Client: How does a small helical binder grip a site where a few greasy side chains lie among acids and arginines? My target is a DUF3907 family protein from Bacillaceae, and I have a 63-residue minibinder.

Target sequence: MNEFMMGTQVQRIHSFLEEVIIQLEEYLNSVTIHTLLKEKPGDRVYYEGLFSNLRRLVVYCEEGLDASASVLQHDSFKMDIAEKVLYKIYHKCIIQYYSPRYNLWFEDLRISYPEESVIRFRQEPPDCFAELLRNVEGDFHGAREDLAEFETEYRHRRLSSKG

Starting binder: MLRIRAIRQALVDALENEDYGEAADRLERLVEEHADELSPEERERAQRIIDRLRRWAENDYRD

This is the structural model for those sequences.
């Protein structure tokens, strides 16, 4: 991976984070736990968990957005910093979308794209929450595919560098 | 740079403790203590994070 290719990859990931943060924040600004319970009576603790995971996702995506912006704005492109930033984004943002804390929702690996959604919920969620996750799923899928080869190669290099 | 890291750490701590009101209060005090050291842009960002934390705390409080 050369500097030009890595810089382009960081820019794509920065755009991805910018787009999903807007959607996630807009939802969190307009929907409350009270709204969810009113729309669909259900387990308040489960709904609180859904919001907790969504809030975590927003925070880590913003952290990734800031870090990627810093890489792009620096006087000289620093390859090693860019790689560490992309690795963090993969694991703290992308993987967390598919594997949130406590598996309150999760990826159904038996489903192949382009089916409607691979995300399954531990309990039946309010429709608006499921719709949010569905609306951003394509963005997360594209970002995961974009970073898949990088993450595998970077992880292998980290393990091998112990020698 | 140090102020951004402290703000980020407060937000991470809020996520782990799930006490957003306390986190907002702590962050507000930190910003006030360092007000002369923060740029207008940094203060605006910190205020947005404080407002977000208070909103999340209020959302959890409502029954």
């Amino acid at each position: 991976m050369n500097e030009f290719m890595m810089g382009t990859q960081v820019q794509r990931i920065h755009s991805f984070l910018e787009e999903v943060i807007i959607q996630l924040e807009e939802y969190l600004n307009s929907v409350t736990i009270h709204t969810l319970l009113k729309e669909k009576p259900g387990d308040r603790v489960y709904y609180e968990g859904l919001f907790s995971n969504l809030r975590r996702l927003v925070v880590y995506c913003e952290e990734g957005l800031d870090a990627s912006a810093s890489v792009l704005q620096h006087d000289s492109f620093k390859m090693d910093i860019a790689e560490k930033v992309l690795y963090k984004i993969y694991h703290k943002c992308i993987i967390q979308y598919y594997s949130p804390r406590y598996n309150l929702w999760f990826e159904d690996l038996r489903i192949s794209y382009p089916e409607e959604s691979v995300i399954r919920f531990r309990q039946e969620p309010p429709d608006c929450f499921a719709e949010l996750l569905r609306n951003v799923e394509g963005d997360f899928h594209g970002a995961r595919e974009d970073l898949a080869e990088f993450e595998t190669e970077y992880r292998h290099r980290r393990l091998s560098s112990k020698g | 740079m140090l102020r951004i890291r402290a703000i980020r750490q407060a937000l991470v701590d809020a996520l782990e403790n799930e006490d957003y009101g306390e986190a907002a209060d702590r962050l507000e005090r930190l910003v006030e203590e360092h007000a002369d050291e923060l740029s207008p842009e940094e203060r605006e960002r910190a205020q947005r994070i404080i407002d977000r934390l208070r909103r999340w705390a209020e959302n959890d409080y409502r029954d």

Consultant: It has to cover the nonpolar surface while satisfying the surrounding charges. Every structure and binding outcome here is computed, not measured. At the start, the binder's Leu11 and Leu15, in helix 1, and Trp56, in helix 3, gather around target Val59. Binder arginines meet target Glu25, Glu62 and Asp66, while binder acids meet target Arg44, Arg55, Arg56 and Arg101.

Client: Predict the outcome of D63I on complex formation.

Consultant: It is predicted to be essentially unaffected. The binder's terminal Asp63 forms a salt bridge with target Arg44, whereas isoleucine only grazes target His34. That bridge seems dispensable, and the starting design stays.

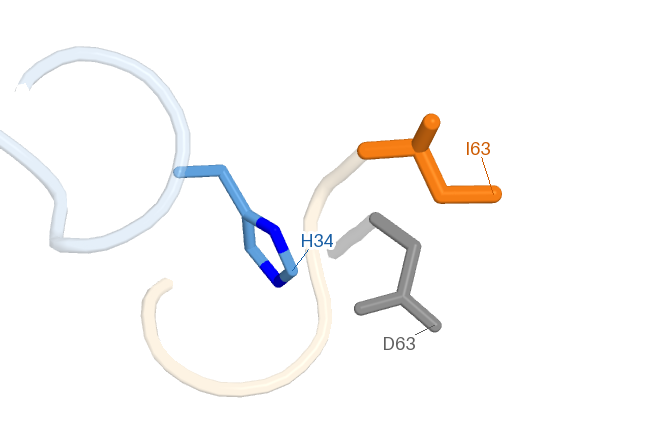
D63I near target His34, with the old binder overlaid on the new pose, the old side chain gray, the new one orange and target residues blue. Throughout, dashed lines are the polar contacts of just the one model drawn; some don't hold up in repeat predictions, and the text doesn't count them.

Client: Before I put E16D/R52I on the order sheet, does it hurt binding?

Consultant: Yes, predicted binding suffers. In helix 1, Asp16 keeps the glutamate's bridges to target Arg56 and Arg101. In helix 3, Arg52 pairs with target Glu25 and Glu62, but isoleucine merely rests against Glu62, and the binder shifts. The lost charge is a plausible cause, though the swaps are not separated.

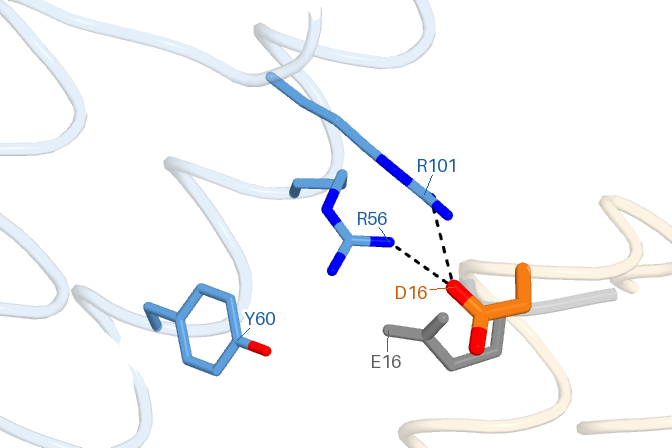
E16D beside target Arg56, Tyr60 and Arg101.

Client: Does L11F favour or disfavour binding?

Consultant: It is predicted to disfavour it. The ring contacts target Val59 as leucine does, but binder Leu15 trades target Arg55 for Tyr60, and binder Glu16 loses target Arg101. The extra bulk may disturb how helix 1 sits.

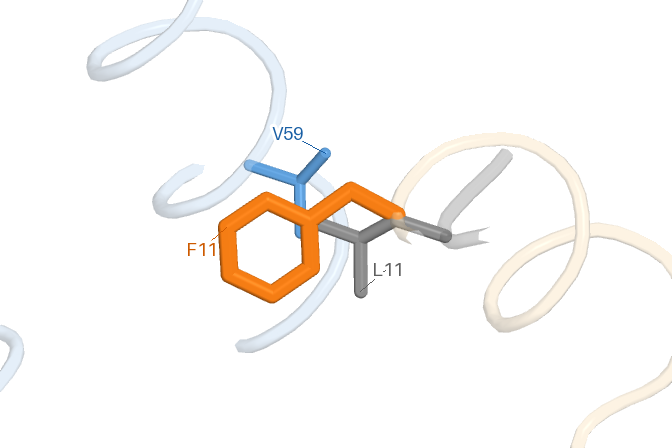
L11F beside target Val59.

Client: Rate W56F/R62E as positive, negative or null for affinity.

Consultant: Strongly negative, by prediction. Binder Trp56 normally lies against target Leu28, Arg55 and Val59, while binder Arg62 touches target His34 and makes a backbone hydrogen bond with target Arg44. The variant has no reliable modelled placement, so contacts cannot say which swap is responsible.

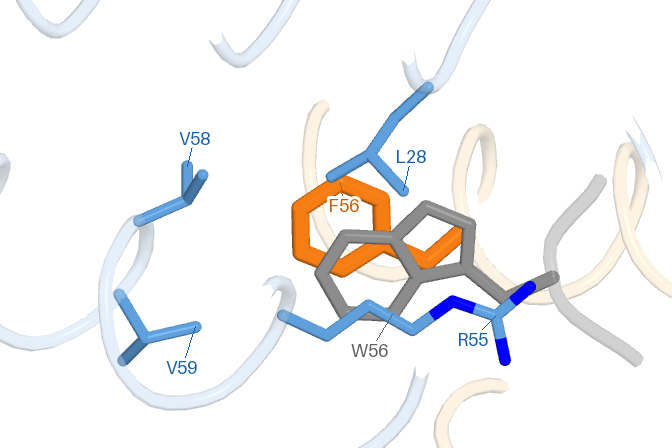
W56F with target Leu28, Arg55, Val58 and Val59.

Client: What does L15K do to binding?

Consultant: It weakens predicted binding. Leu15 nestles against target Arg55, Arg56 and Val59. Lysine keeps only Val59, and binder Leu11 loses its hold on that valine. A positive charge probably sits poorly beside the target's arginines.

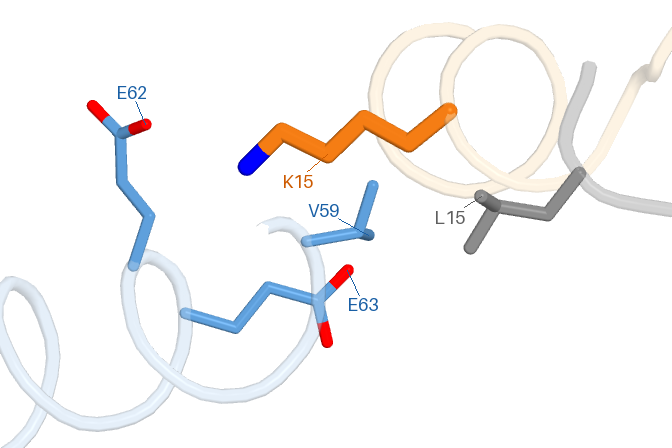
L15K near target Val59, Glu62 and Glu63, with the old binder overlaid on the new pose.

Client: How does N59H/Y61R affect complex formation?

Consultant: Complex formation is predicted to be favoured, making this the best design so far. In helix 3, Asn59 touches target Thr32, and histidine reaches target Asn29 too, although binder Leu15 leaves target Arg55. Binder position 61 makes no lasting contact with either side chain. The polar ring may cover this polar edge better, but neither swap can take sole credit, and both carry forward.

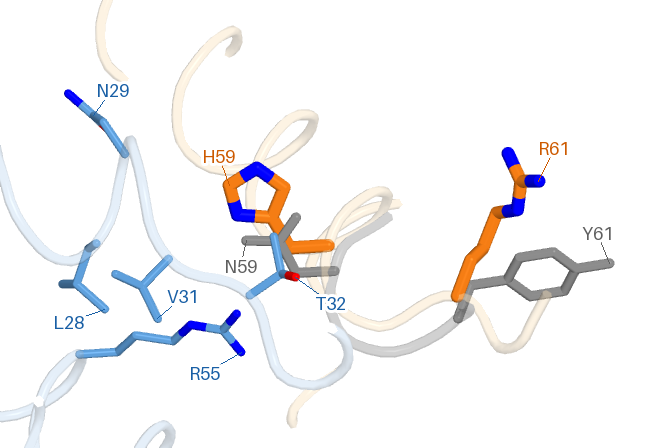
N59H/Y61R with target Leu28, Asn29, Val31, Thr32 and Arg55.

Client: Would ordering V12E cost me binding?

Consultant: No, it is expected to help, and it joins the best design so far. Val12, in helix 1, has no consistent partner. Glutamate bridges to target Arg56, and both hydrogen-bonds with and lies against target Tyr60. Its length and charge apparently suit that pair. Binder Leu2 also gains contact with target Glu63, and binder Arg52 with target Val58.

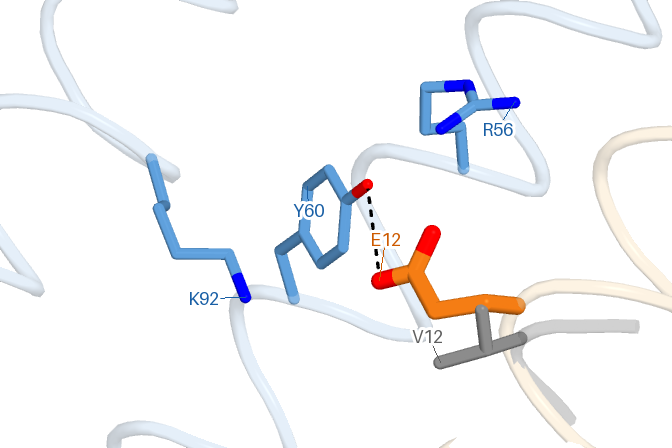
V12E beside target Arg56, Tyr60 and Lys92.

Client: Comment on whether I49R favours binding.

Consultant: It is predicted to make little difference. Ile49, in helix 3, just brushes target Glu62, while arginine bridges to target Glu62 and Asp66. Binder Arg52 and Arg45 already serve those acids, so another cation may be redundant. Isoleucine stays.

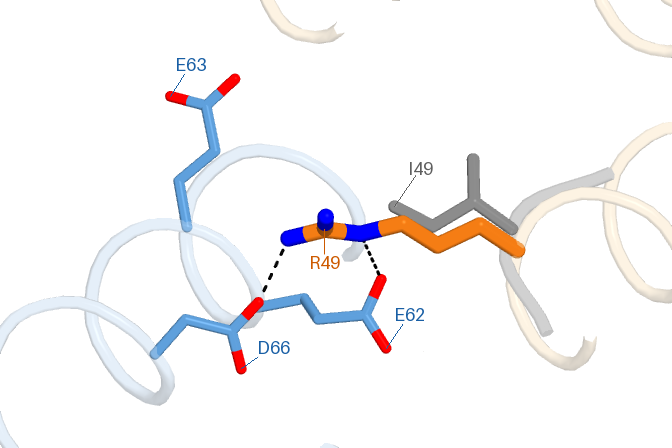
I49R beside target Glu62, Glu63 and Asp66.

Client: How would you rate W56F alone for affinity?

Consultant: Null, by prediction, so tryptophan stays. Phenylalanine gives up target Leu28 but keeps target Arg55 and Val59, adding target Val58 and a backbone hydrogen bond with that arginine. The smaller ring seems sufficient. This casts suspicion on R62E in the earlier pair, although the rest of the binder has changed since.

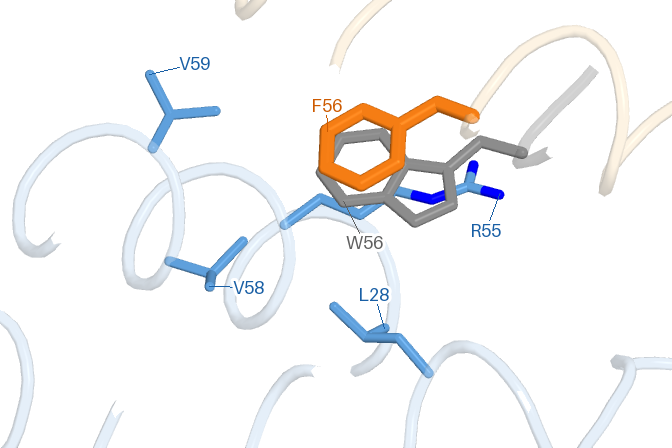
W56F among target Leu28, Arg55, Val58 and Val59.

Client: What does R45Q do?

Consultant: It strengthens predicted binding and becomes part of the best design so far. Arg45, in helix 3, bridges to target Asp66. Glutamine still touches that acid, while binder Arg48 now pairs with target Glu62 and Asp66. Binder His59 also gains a hydrogen bond to the backbone of target Val31. Removing a charge may let a better-placed arginine take over.

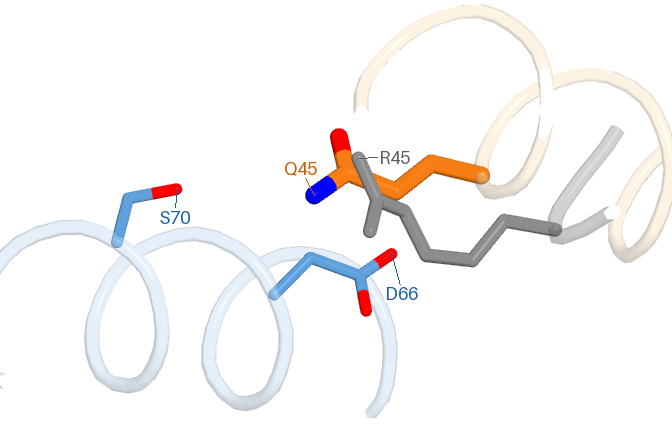
R45Q beside target Asp66 and Ser70.

Client: What is the outlook for complex formation with W56F/D63G?

Consultant: It is predicted to be about the same, and neither swap is kept. Phenylalanine again preserves the contacts with target Arg55 and Val59 and adds Val58. Binder Asp63 by now lies along target Thr32 and Ile33, hydrogen-bonding to the backbone of Ile33 and His34. Glycine offers only a backbone hydrogen bond with Thr32, so the tail again looks tolerant.

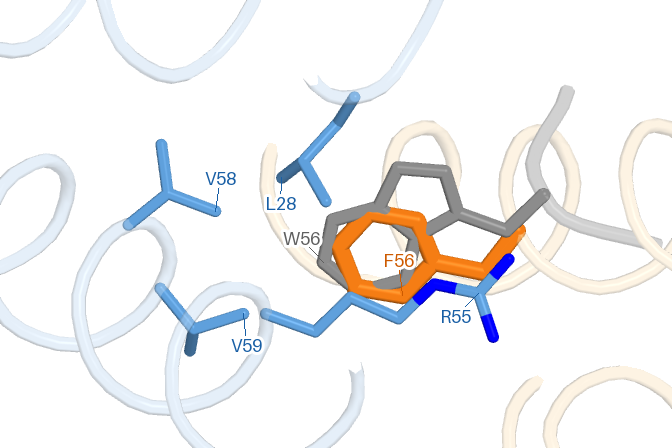
W56F near target Leu28, Arg55, Val58 and Val59.

Client: If I order I49R now that Gln45 is in place, does it hurt?

Consultant: Yes, computed binding drops. Arginine again replaces a glancing contact with bridges to target Glu62 and Asp66. However, binder Arg48 loses Glu62, Gln45 leaves Asp66, and Leu11 leaves target Val59. Arg49 seems to compete for acids that already have partners, which gains nothing earlier and costs something here.

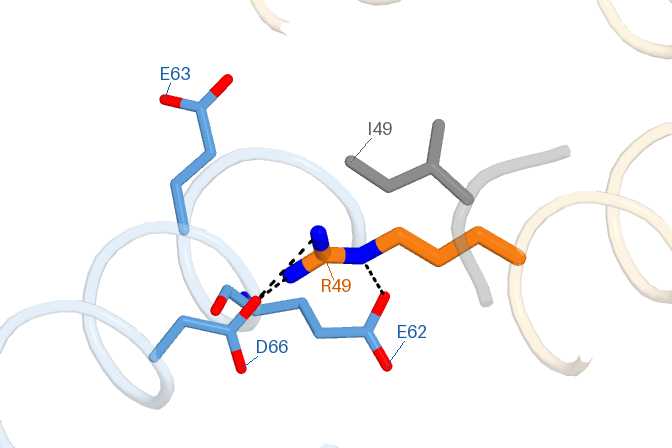
I49R with target Glu62, Glu63 and Asp66.

Client: Does D13A favour or disfavour binding?

Consultant: Neither, according to the prediction. This helix 1 position has no persistent target contact as aspartate or alanine, which probably explains the indifference. Asp13 stays.

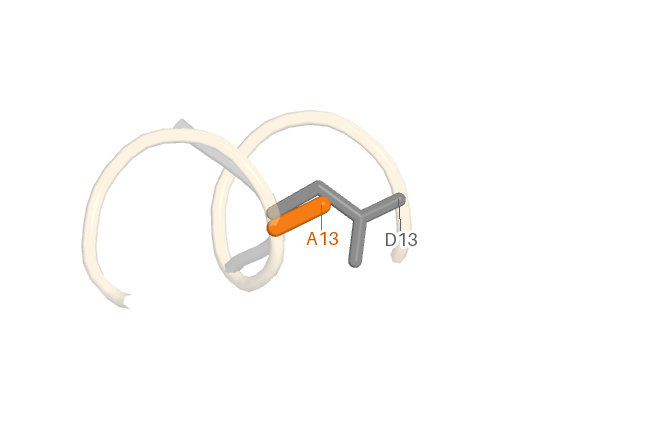
D13A, with no target residue close enough to be drawn.

Client: Give me a rating for L15R/E18R.

Consultant: Heavily negative for predicted affinity. Leu15 sits against target Arg56 and Val59, and Glu18, in the following loop, hydrogen-bonds to target Ser52. With arginines in their place, no trustworthy arrangement of the complex emerges. Repulsion from the target's arginines would fit the L15K result, but each swap's share is unknown.

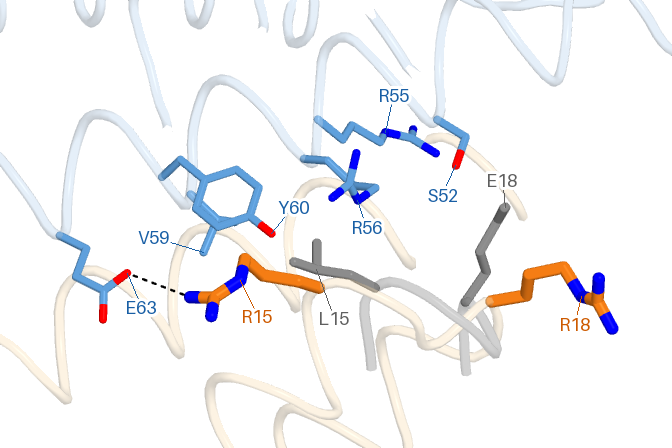
L15R/E18R with target Ser52, Arg55, Arg56, Val59, Tyr60 and Glu63.

Client: What happens to binding with L15I?

Consultant: It is predicted to weaken. Isoleucine still meets target Arg56 and Val59, adding Tyr60 and a backbone hydrogen bond with Arg56. But the binder moves: its Glu12 and Glu16 lose their bridges to Arg56, and Glu12 gives up the hydrogen bond to Tyr60 and approaches the like-charged target Glu63. Branching nearer the backbone may spoil the fit, so position 15 seems to need shape as well as greasiness.

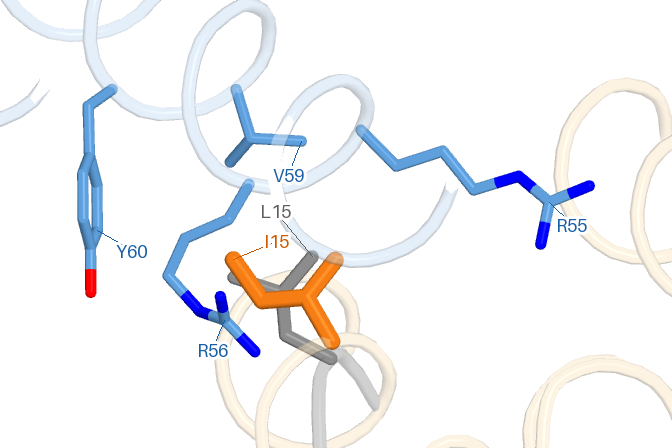
L15I among target Arg55, Arg56, Val59 and Tyr60.

Client: Predict the effect of E18S on complex formation.

Consultant: It is expected to be largely unchanged. The loop's Glu18 hydrogen-bonds to target Ser52, which serine scarcely reaches, while binder Glu16 picks up a hydrogen bond to target Tyr102. The lost bond appears minor or compensated, and Glu18 stays.

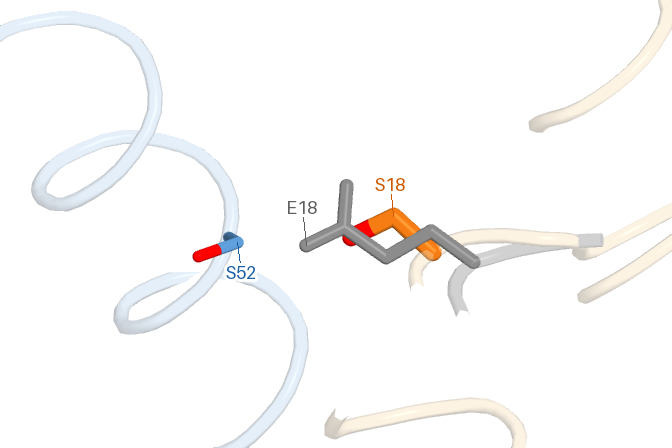
E18S beside target Ser52.

Client: Before Y20R/Q45D goes on the order sheet, does it harm binding?

Consultant: Yes, predicted binding suffers badly. Tyr20, in helix 2, leans on target Arg55, and Gln45 on target Asp66. The replacements keep those neighbours but put positive beside positive and negative beside negative. Repulsion is the likely explanation, though I cannot divide it between them.

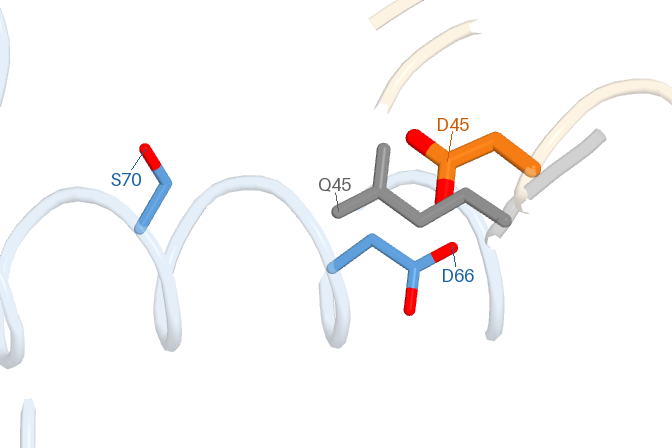
Q45D beside target Asp66 and Ser70.

Client: Is L15M/R52P favourable or unfavourable?

Consultant: It is predicted to disfavour binding strongly. Methionine keeps leucine's contacts with target Arg56 and Val59, though binder Glu12 switches from target Arg56 to Lys92. Proline forfeits Arg52's bridges to target Glu25 and Glu62 and its contact with target Val58, hardly reaching even Glu25. It may also distort helix 3, but methionine could share the blame.

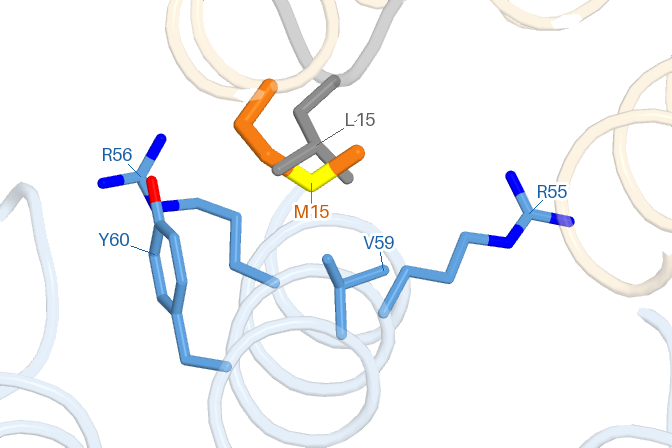
L15M among target Arg55, Arg56, Val59 and Tyr60.

Client: Which design comes out best overall?

Consultant: The one carrying V12E/R45Q/N59H/Y61R. It is predicted to bind far better than the start, with a confidently modelled interface.

Its sequence is: MLRIRAIRQALEDALENEDYGEAADRLERLVEEHADELSPEEREQAQRIIDRLRRWAEHDRRD

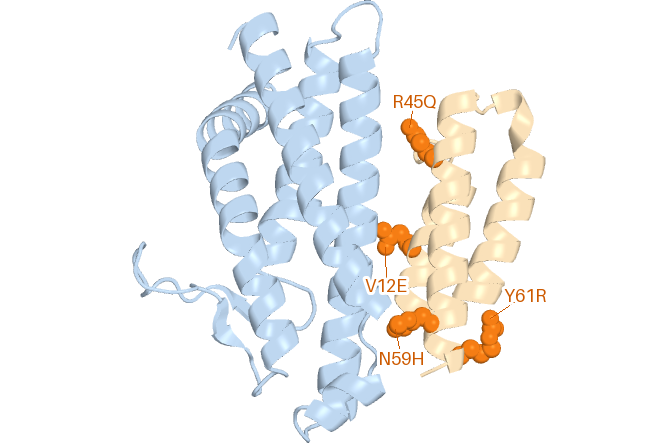
The whole final complex, with the target pale blue, the binder pale orange and side chains that differ from the start shown as orange spheres.

Client: So what does this target want from a binder?

Consultant: The predictions favour a closely fitted nonpolar centre on target Val59, with leucines at binder positions 11 and 15 and an aromatic ring, tryptophan or phenylalanine, at 56.

Around it, they favour well-placed opposite charges. Binder Glu12 engages target Arg56 and Tyr60, and binder Glu16 engages target Arg56 and Arg101. Binder Tyr20 and Asp60 flank target Arg55. The binder's Arg48 and Arg52 cover target Glu25, Glu62 and Asp66, with neutral Gln45 alongside. Binder His59, which arrives together with Arg61, fits the edge from target Leu28 to Thr32. Binder positions 13, 18 and 63 look more forgiving.

The predictions argue against phenylalanine at binder position 11, lysine or isoleucine at 15, and an extra arginine at 49. Judging from paired swaps, also avoid removing binder Arg52, reversing the charge of binder Arg62, or setting like charges against target Arg55 and Asp66.